# Designing a minibinder for an Acereae peptidyl-prolyl cis-trans isomerase

The target is a peptidyl-prolyl cis-trans isomerase from Acereae.

Target sequence: MGKTSEKVQGSENIEEKTSEKVNPRVFFDLNIGGHPTGRLVIELFVDTTPIIAENFQALCTSEKGIGRNRMPLHYKGTIFHRMIPSSAFIGGDLTDFNGLGGESIYGDSFADENFVNKHTGPGILSMANTGPDFNDSQFLISNAKNEWLDGTNVVFGQVIEGFDVMKAVEKVGSISSLTSKPVMVANCGQLS

Starting binder sequence: MDKEYKEKLYKRYSIYMIYAKGPDLDEEKLRKAFDEAVKEIEEKGLENNPKKIHEIIKRKLREV

Folding the sequences together gives this model.
Amino acid sequence: MGKTSEKVQGSENIEEKTSEKVNPRVFFDLNIGGHPTGRLVIELFVDTTPIIAENFQALCTSEKGIGRNRMPLHYKGTIFHRMIPSSAFIGGDLTDFNGLGGESIYGDSFADENFVNKHTGPGILSMANTGPDFNDSQFLISNAKNEWLDGTNVVFGQVIEGFDVMKAVEKVGSISSLTSKPVMVANCGQLS
Amino acid sequence: MDKEYKEKLYKRYSIYMIYAKGPDLDEEKLRKAFDEAVKEIEEKGLENNPKKIHEIIKRKLREV
């Protein structure tokens, strides 16, 4: 009789693994020195770093509201407090705006998710943790291949549009990492 | 805390300080502040409390 299996087969077919899951895309609209400069479009690697990707995505949309530090859990209005040519731009300090603060949507901070993805070149996003297993909201956007950060800063996304904007940011950065023109996230959100 | 773990911890907090302070970072002061933080952690018996370890290290490094 009967029951054969359908089970197996049936279903299998089945092959869905080709995954049509598409990593989400978020954006930053940047002002340099108060002037609208352009948009970065960022792909978040939900497939490999879902916990960090959810954090970054929610900080782009502001869907979690006000954090424990009584500051918006939102990248809008934050600045790149370090912009180092041939290295990286660092931002996302949504509590103190200077590199000494930050807060995640999970409370204070969260652990290093994994180190599967590497700092392979310009456009790579990684967490700018404040110590091992203490990630909050600060992030790096690489503007070079930063393989020395592999194994210490979790990679979770990449810039897919706006490399001309990244070059504009790099021009106002300095080797001393101090800047004369602030770079601000004037708006941010989710595209897909 | 064993020596190898302390050294890995120093490396991770050094990366943070490089990006927080930039070229003005004094490596000798950084090492001294880190060693003082580790001493406090060990004196208070906090080696198994990651949040307290982090708080103590971060506090000492802000003085750098």

All structures here are computed, and every verdict on binding rests on a prediction about the interface rather than a measurement.

## 1. Pro23→Leu and His54→Phe

Pro23→Leu in a binder loop and His54→Phe in helix 3 are together predicted to be very harmful. In the starting design, His54 rests against target Thr130 and Phe134, while Pro23 only grazes target Ile175, Ser176 and Ser177. The mutant cannot be placed reliably on the target, and neither mutation can be blamed alone. The starting design remains the current lead.

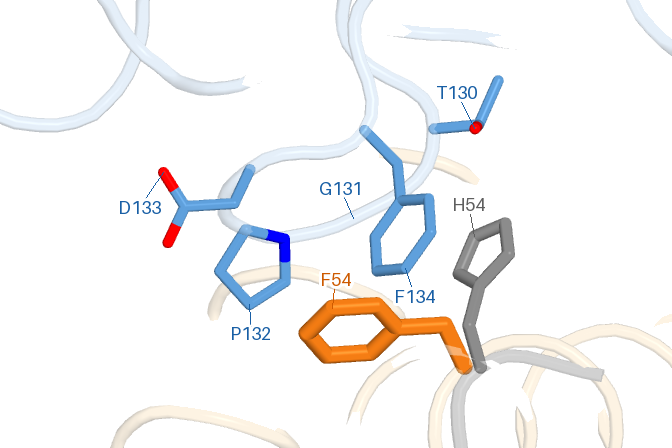
His54→Phe with the mutant overlaid on the earlier pose, showing the old side chain in gray, the new one in orange and target residues Thr130 to Phe134 in blue. Throughout, dashed lines are the polar contacts of just the one model drawn; a bond that most other predictions lack is treated as absent in the text.

## 2. Arg12→Gln

Arg12→Gln, in helix 1, is predicted to be harmless but brings no gain, so it is not kept. Arginine forms a salt bridge with target Asp112, lies against Pro132 and Thr152, and hydrogen-bonds to the Thr152 backbone. Glutamine loses the salt bridge but retains the backbone bond and sits against target Gly131 and Pro132. This suggests that the charge pair is dispensable.

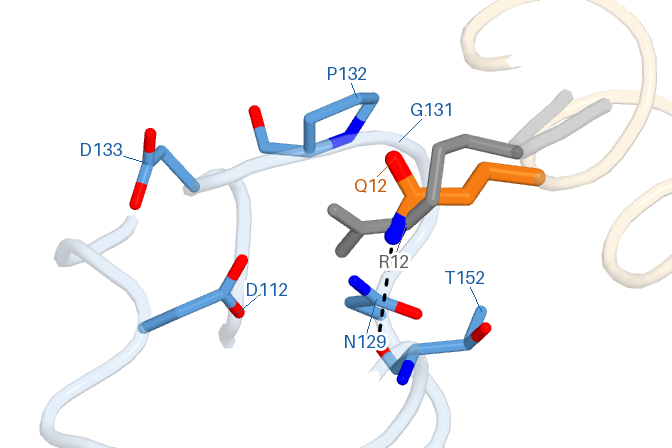
Arg12→Gln beside target Asp112, Gly131, Pro132 and Thr152.

## 3. Lys51→Leu

With Lys51→Leu in helix 3, predicted affinity falls, and lysine stays. It makes only glancing contact with target Phe134, yet the mutant has no dependable binding pose. The contacts do not explain this loss.

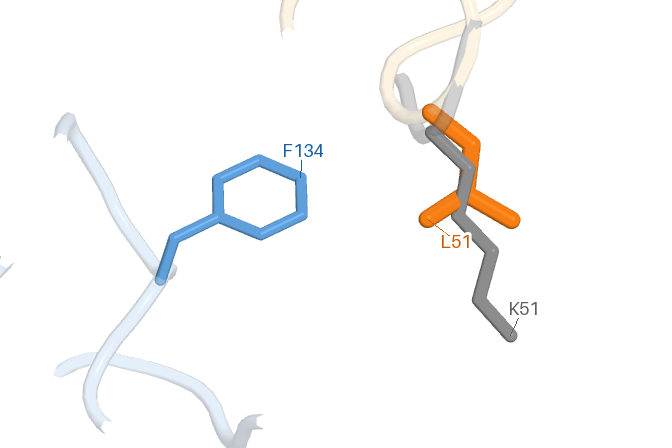
Lys51→Leu near target Phe134.

## 4. Tyr19→Phe

With Tyr19→Phe in helix 1, predicted affinity rises sharply, and the mutant becomes the current lead. Tyrosine sits among target Ile84, Ile90, Leu140 and Trp148 and hydrogen-bonds to Ser87. Phenylalanine gives up that bond, keeps the nonpolar neighbours and adds target Ala128 and Leu149. The side chains differ only by a hydroxyl, so burying that polar group in this hydrophobic pocket probably costs more than its hydrogen bond repays.

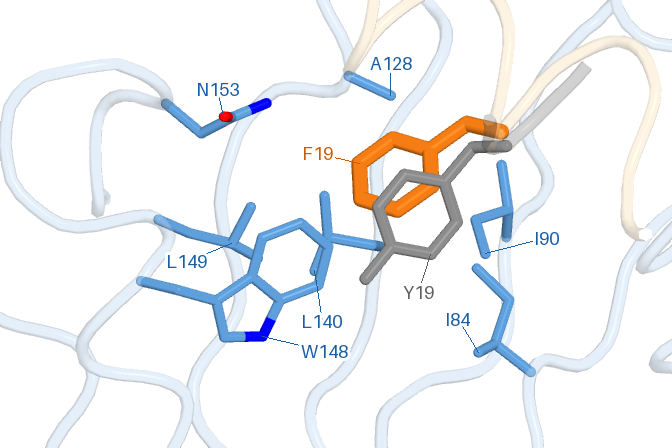
Tyr19→Phe among target Ile84, Ile90, Ala128, Leu140, Trp148 and Leu149.

## 5. Lys21→Leu

Lys21→Leu, at the end of helix 1, leaves predicted affinity about level and is not adopted. Both residues hydrogen-bond to target Arg82 through their backbone, which may be why the side chain matters little. A new bond from binder Arg62 to the backbone of target Leu100 brings no evident benefit.

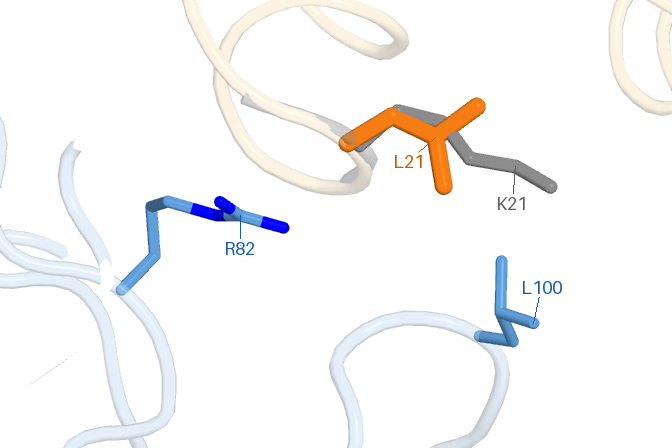
Lys21→Leu with target Arg82 and Leu100.

## 6. Lys51→Tyr and His54→Ile

When helix 3 takes both Lys51→Tyr and His54→Ile, the modelled interface deteriorates severely, and the pair is dropped. In the current lead, His54 meets target Thr130 and Phe134, and Lys51 skims Phe134. No reliable pose emerges for the mutant. Since replacing Lys51 alone is also unfavourable, the loss cannot simply be assigned to His54.

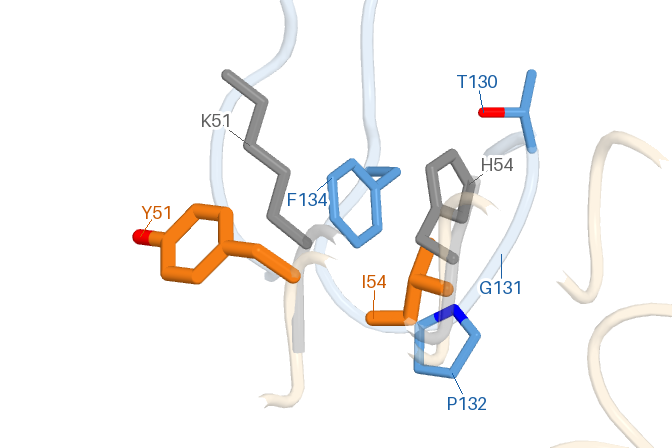
His54→Ile and Lys51→Tyr, overlaid on the earlier pose, near target Thr130, Gly131, Pro132 and Phe134.

## 7. Tyr13→Met and Lys58→Val

Tyr13→Met in helix 1 and Lys58→Val in helix 3 are jointly predicted to be harmless, without displacing the current lead. Tyrosine lies against target Gly131 and Pro132, whereas methionine only brushes Thr130. Binder position 58 stays peripheral.

Elsewhere, binder Tyr5 reaches target Pro132 and binder Arg12 gains a hydrogen bond to target Asn129, while binder Phe19 loses target Leu149. These gains and losses may roughly cancel.

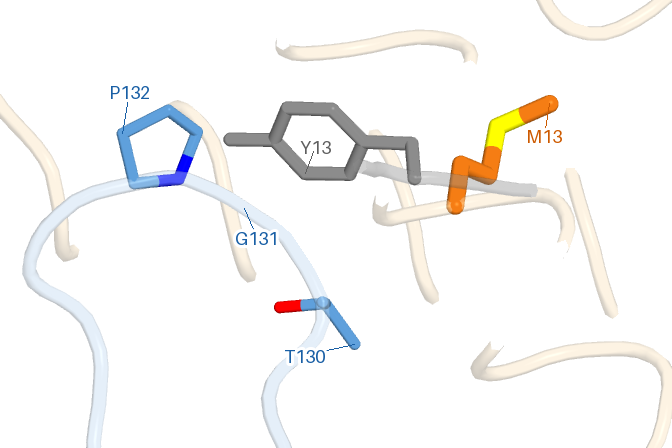
Tyr13→Met alongside target Thr130, Gly131 and Pro132.

## 8. Ile15→Glu

Ile15→Glu, in helix 1, is predicted to be very harmful and is discarded. Isoleucine covers target Trp148, Leu149 and Thr152, a largely nonpolar patch. The mutant has no trustworthy pose, but a likely cause is that a carboxylate would have to shed water here with no positive partner to compensate.

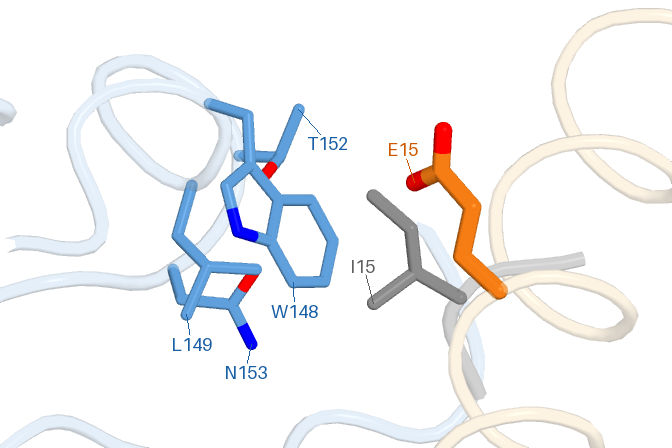
Ile15→Glu facing target Trp148, Leu149, Thr152 and Asn153.

## 9. Ala20→Val and Pro23→Ala

With Ala20→Val in helix 1 and Pro23→Ala in the following loop, the modelled interface improves, and both mutations enter the current lead. Valine preserves alanine's backbone hydrogen bond to target Arg82, and its larger side chain reaches target Leu100. Binder position 23 gives up a faint contact with target Ser177, and binder Phe19 loses target Trp148. The added hydrophobic contact is a plausible source of the gain, though this mutant does not separate the two mutations.

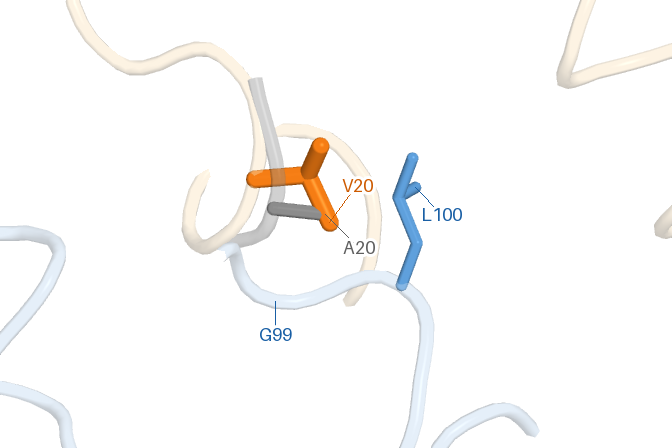
Ala20→Val next to target Gly99 and Leu100.

## 10. Gly22→Trp

After Gly22→Trp in the binder loop, predicted affinity falls, so glycine is retained. Glycine hardly reaches target Arg82, whereas tryptophan spreads across Ile84, Pro85, Ser176 and Ser177 and hydrogen-bonds to the Ile175 backbone. However, binder Val20 loses target Leu100. The large ring may shift the end of the helix, or the loop may need glycine's flexibility. More contact does not guarantee a better prediction.

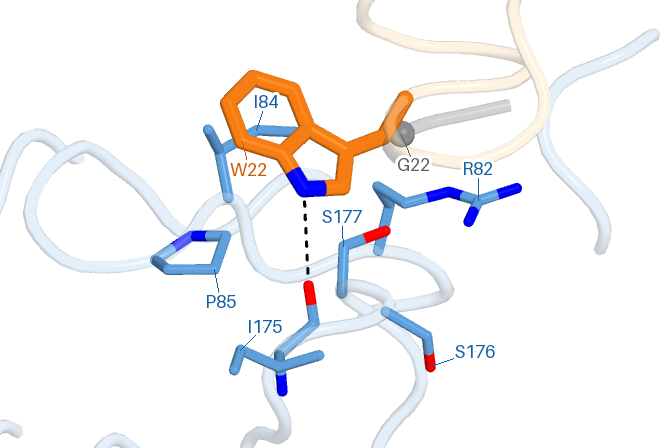
Gly22→Trp with target Arg82, Ile84, Pro85 and Ile175 to Ser177.

## 11. Leu9→Lys

Leu9→Lys, in helix 1, makes the modelled interface deteriorate badly and is not kept. Leucine leans on target Pro132, while lysine finds no lasting partner. Farther along the helix, binder Phe19 trades target Ala128 and Leu140 for Trp148, and a backbone bond to target Arg82 passes from binder Val20 to Phe19. Leucine's nonpolar contact may therefore help seat the whole helix.

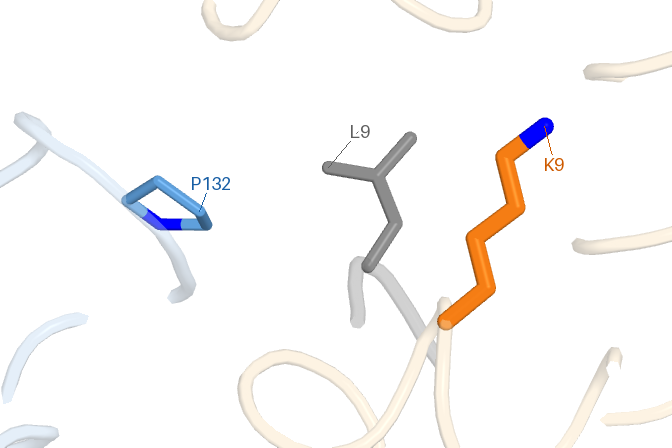
Leu9→Lys beside target Pro132.

## 12. Tyr16→Gln

The helix 1 mutation Tyr16→Gln is predicted to be harmful, and the current lead stands. Tyrosine rests on target Thr130 and hydrogen-bonds to the Gly99 backbone. Glutamine instead meets target Asn129 and bonds to Asn153. Meanwhile, binder Ile15, Phe19 and Val20 lose target Leu149, Ala128 and Leu100, respectively. New hydrogen bonds, here and elsewhere, apparently fail to make up for the lost packing.

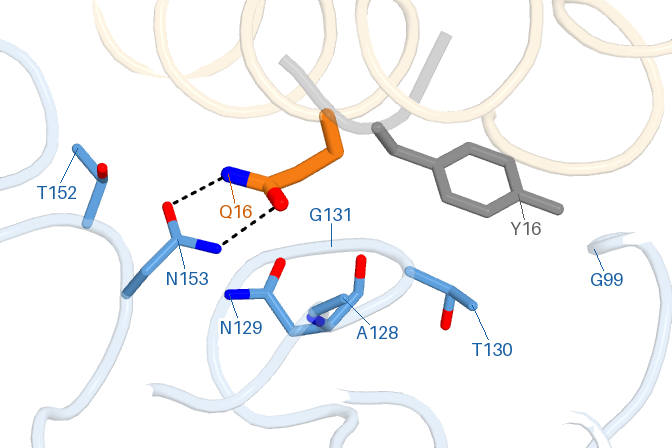
Tyr16→Gln among target Gly99, Asn129, Thr130 and Asn153.

## 13. Phe19→Tyr

Phe19→Tyr restores the starting residue, and predicted affinity falls steeply. Phenylalanine, which is retained, occupies the pocket formed by target Ile84, Ile90, Ala128, Leu140 and Leu149. With the hydroxyl back, the binder's placement becomes uncertain. This agrees with mutant 4 and strengthens the inference that the pocket prefers a wholly nonpolar ring.

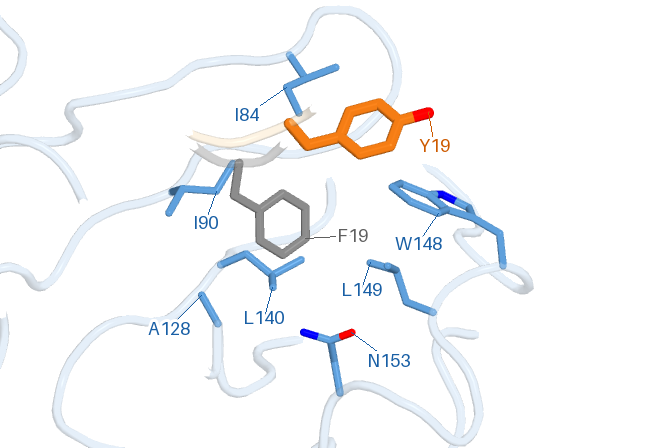
Phe19→Tyr, overlaid on the earlier pose, among target Ile84, Ile90, Ala128, Leu140 and Leu149.

## 14. Arg12→Trp

Arg12→Trp is predicted to be very harmful and is set aside. Tryptophan keeps arginine's contacts with target Pro132 and Thr152, including the backbone hydrogen bond, and adds Gly131, but loses the salt bridge to Asp112. Glutamine loses that bridge without penalty in mutant 2, so the contacts alone do not account for the drop. A bulky, rigid ring may fit less well here than a flexible polar chain.

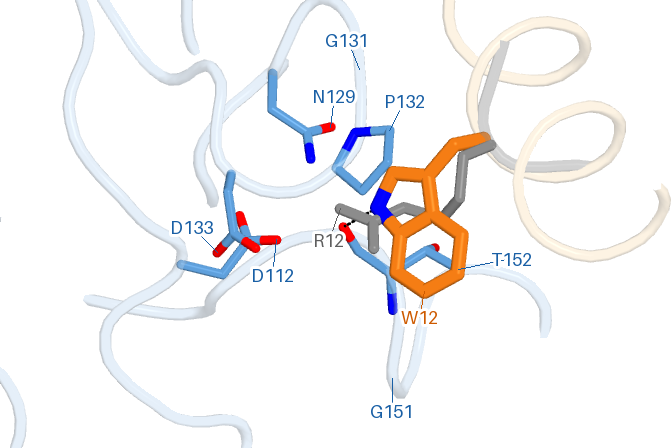
Arg12→Trp near target Asp112, Gly131, Pro132 and Thr152.

## 15. Ile15→Tyr and Ile18→Trp

Combining Ile15→Tyr and Ile18→Trp in helix 1 makes predicted affinity fall sharply, so both isoleucines stay. Each touches target Trp148, and binder Ile15 also meets target Leu149 and Thr152. The mutant yields no convincing pose. Two large aromatics about a helical turn apart may crowd this patch, although either mutation alone could be responsible.

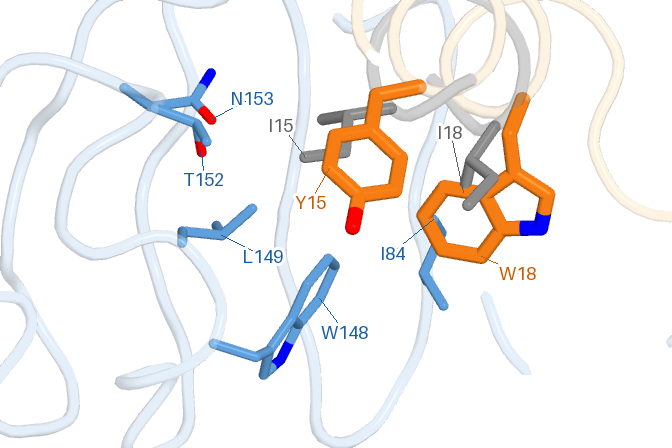
Ile15→Tyr and Ile18→Trp with target Ile84, Trp148, Leu149 and Thr152.

## 16. Tyr16→Met and Val20→Ala

With Tyr16→Met and Val20→Ala in helix 1, the modelled interface deteriorates greatly, and neither is carried forward. Methionine still touches target Thr130 but lacks tyrosine's hydrogen bond to the Gly99 backbone. Alanine keeps its backbone bond to target Arg82 but no longer reaches Leu100. Releasing the adjacent target residues Gly99 and Leu100 together may explain the large loss, though each mutation's share is unknown.

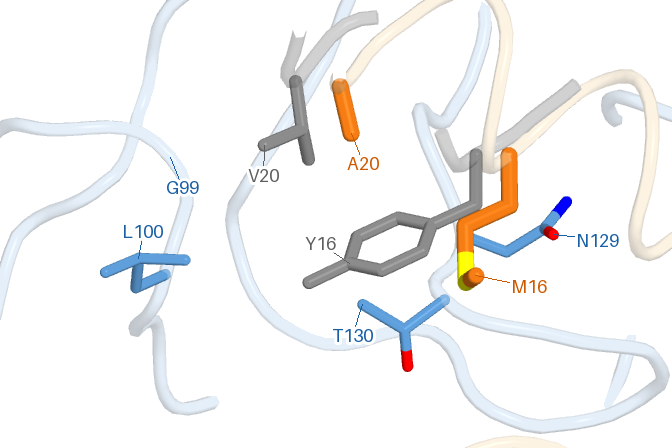
Tyr16→Met and Val20→Ala beside target Gly99, Leu100, Asn129 and Thr130.

## 17. Ala23→Gly

Ala23→Gly, in the binder loop, leaves predicted affinity essentially unchanged, and the current lead keeps alanine. Neither residue makes a persistent contact with the target, which fits the neutral result.

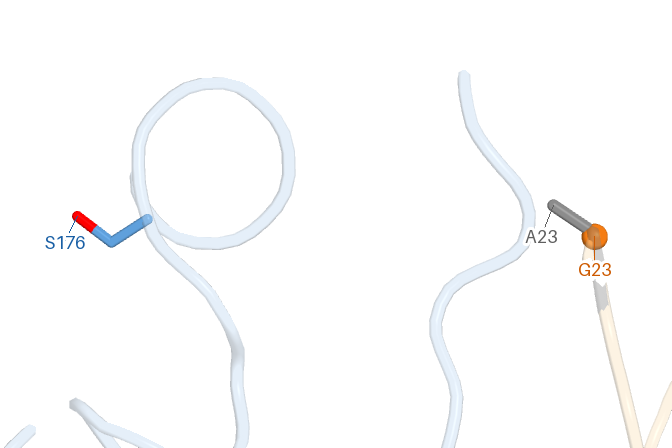
Ala23→Gly with target Ser176.

## 18. Arg12→Leu and Phe19→Gln

Together, Arg12→Leu and Phe19→Gln in helix 1 are predicted to be very harmful, and the pair is rejected. The mutant cannot be positioned with confidence. Leucine cannot reproduce arginine's side-chain bonds to target Asp112 and Thr152, and glutamine would bring a polar amide to the hydrophobic pocket around target Ile90 and Leu140. Both are plausible causes, but their effects are not separated.

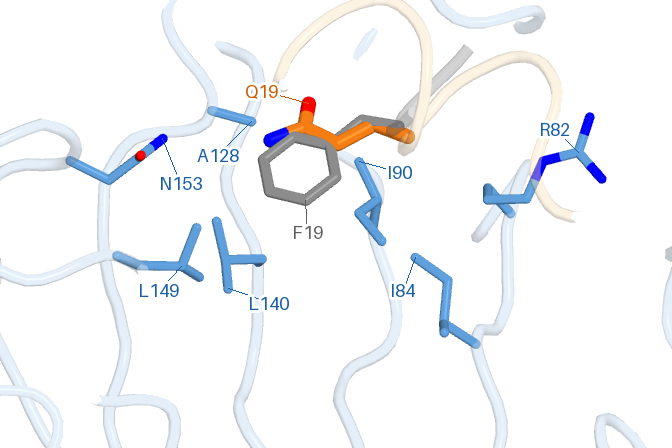
Phe19→Gln, overlaid on the earlier pose, among target Arg82, Ile84, Ile90, Ala128, Leu140 and Leu149.

## The final design

The best design overall is mutant 9, which carries Tyr19→Phe, Ala20→Val and Pro23→Ala. Its interface is modelled with confidence, and its predicted affinity is far above that of the starting design.

Final binder sequence: MDKEYKEKLYKRYSIYMIFVKGADLDEEKLRKAFDEAVKEIEEKGLENNPKKIHEIIKRKLREV

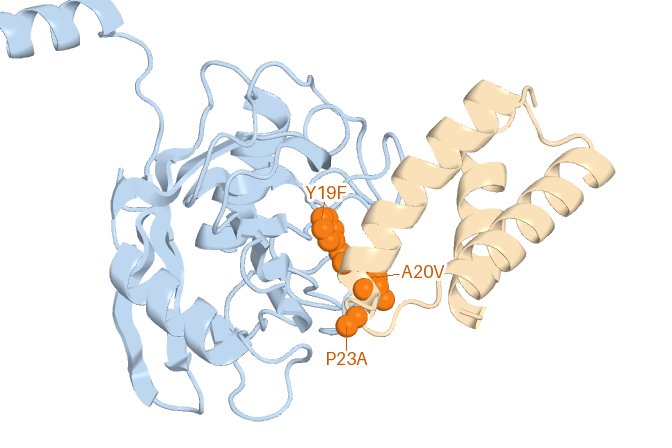
The whole final complex, with the target in pale blue, the binder in pale orange and the side chains that differ from the start as orange spheres.

## What this target wants from a binder

The predictions favor an interface carried mainly by binder helix 1. The clearest preference is for phenylalanine at position 19, in the hydrophobic pocket of target Ile84, Ile90, Ala128, Leu140 and Leu149. Aliphatic binder residues support it: Leu9 on target Pro132, Ile15 and Ile18 on target Trp148, and Val20 on target Leu100. The evidence for binder Ile18 and Val20 comes only from paired mutations.

Polar groups are favored where they reach the target's backbone. Binder Tyr16 supplies both a bond to target Gly99 and a ring against Thr130. Position 12 suits a flexible polar side chain, arginine or glutamine, that bonds to target Thr152. The backbone at binder positions 20 and 21 holds target Arg82.

There is some freedom at binder positions 21 and 23, and at 13 and 58 when changed together. In helix 3, the predictions favor keeping Lys51 and His54, although the role of the first is unexplained and the second is never changed alone.

They disfavor a hydroxyl on the ring at binder position 19, glutamate at 15, lysine at 9, glutamine at 16 and tryptophan at 12 or 22. Extra contacts are not expected to help much when they come at the cost of the helix's existing hydrophobic packing.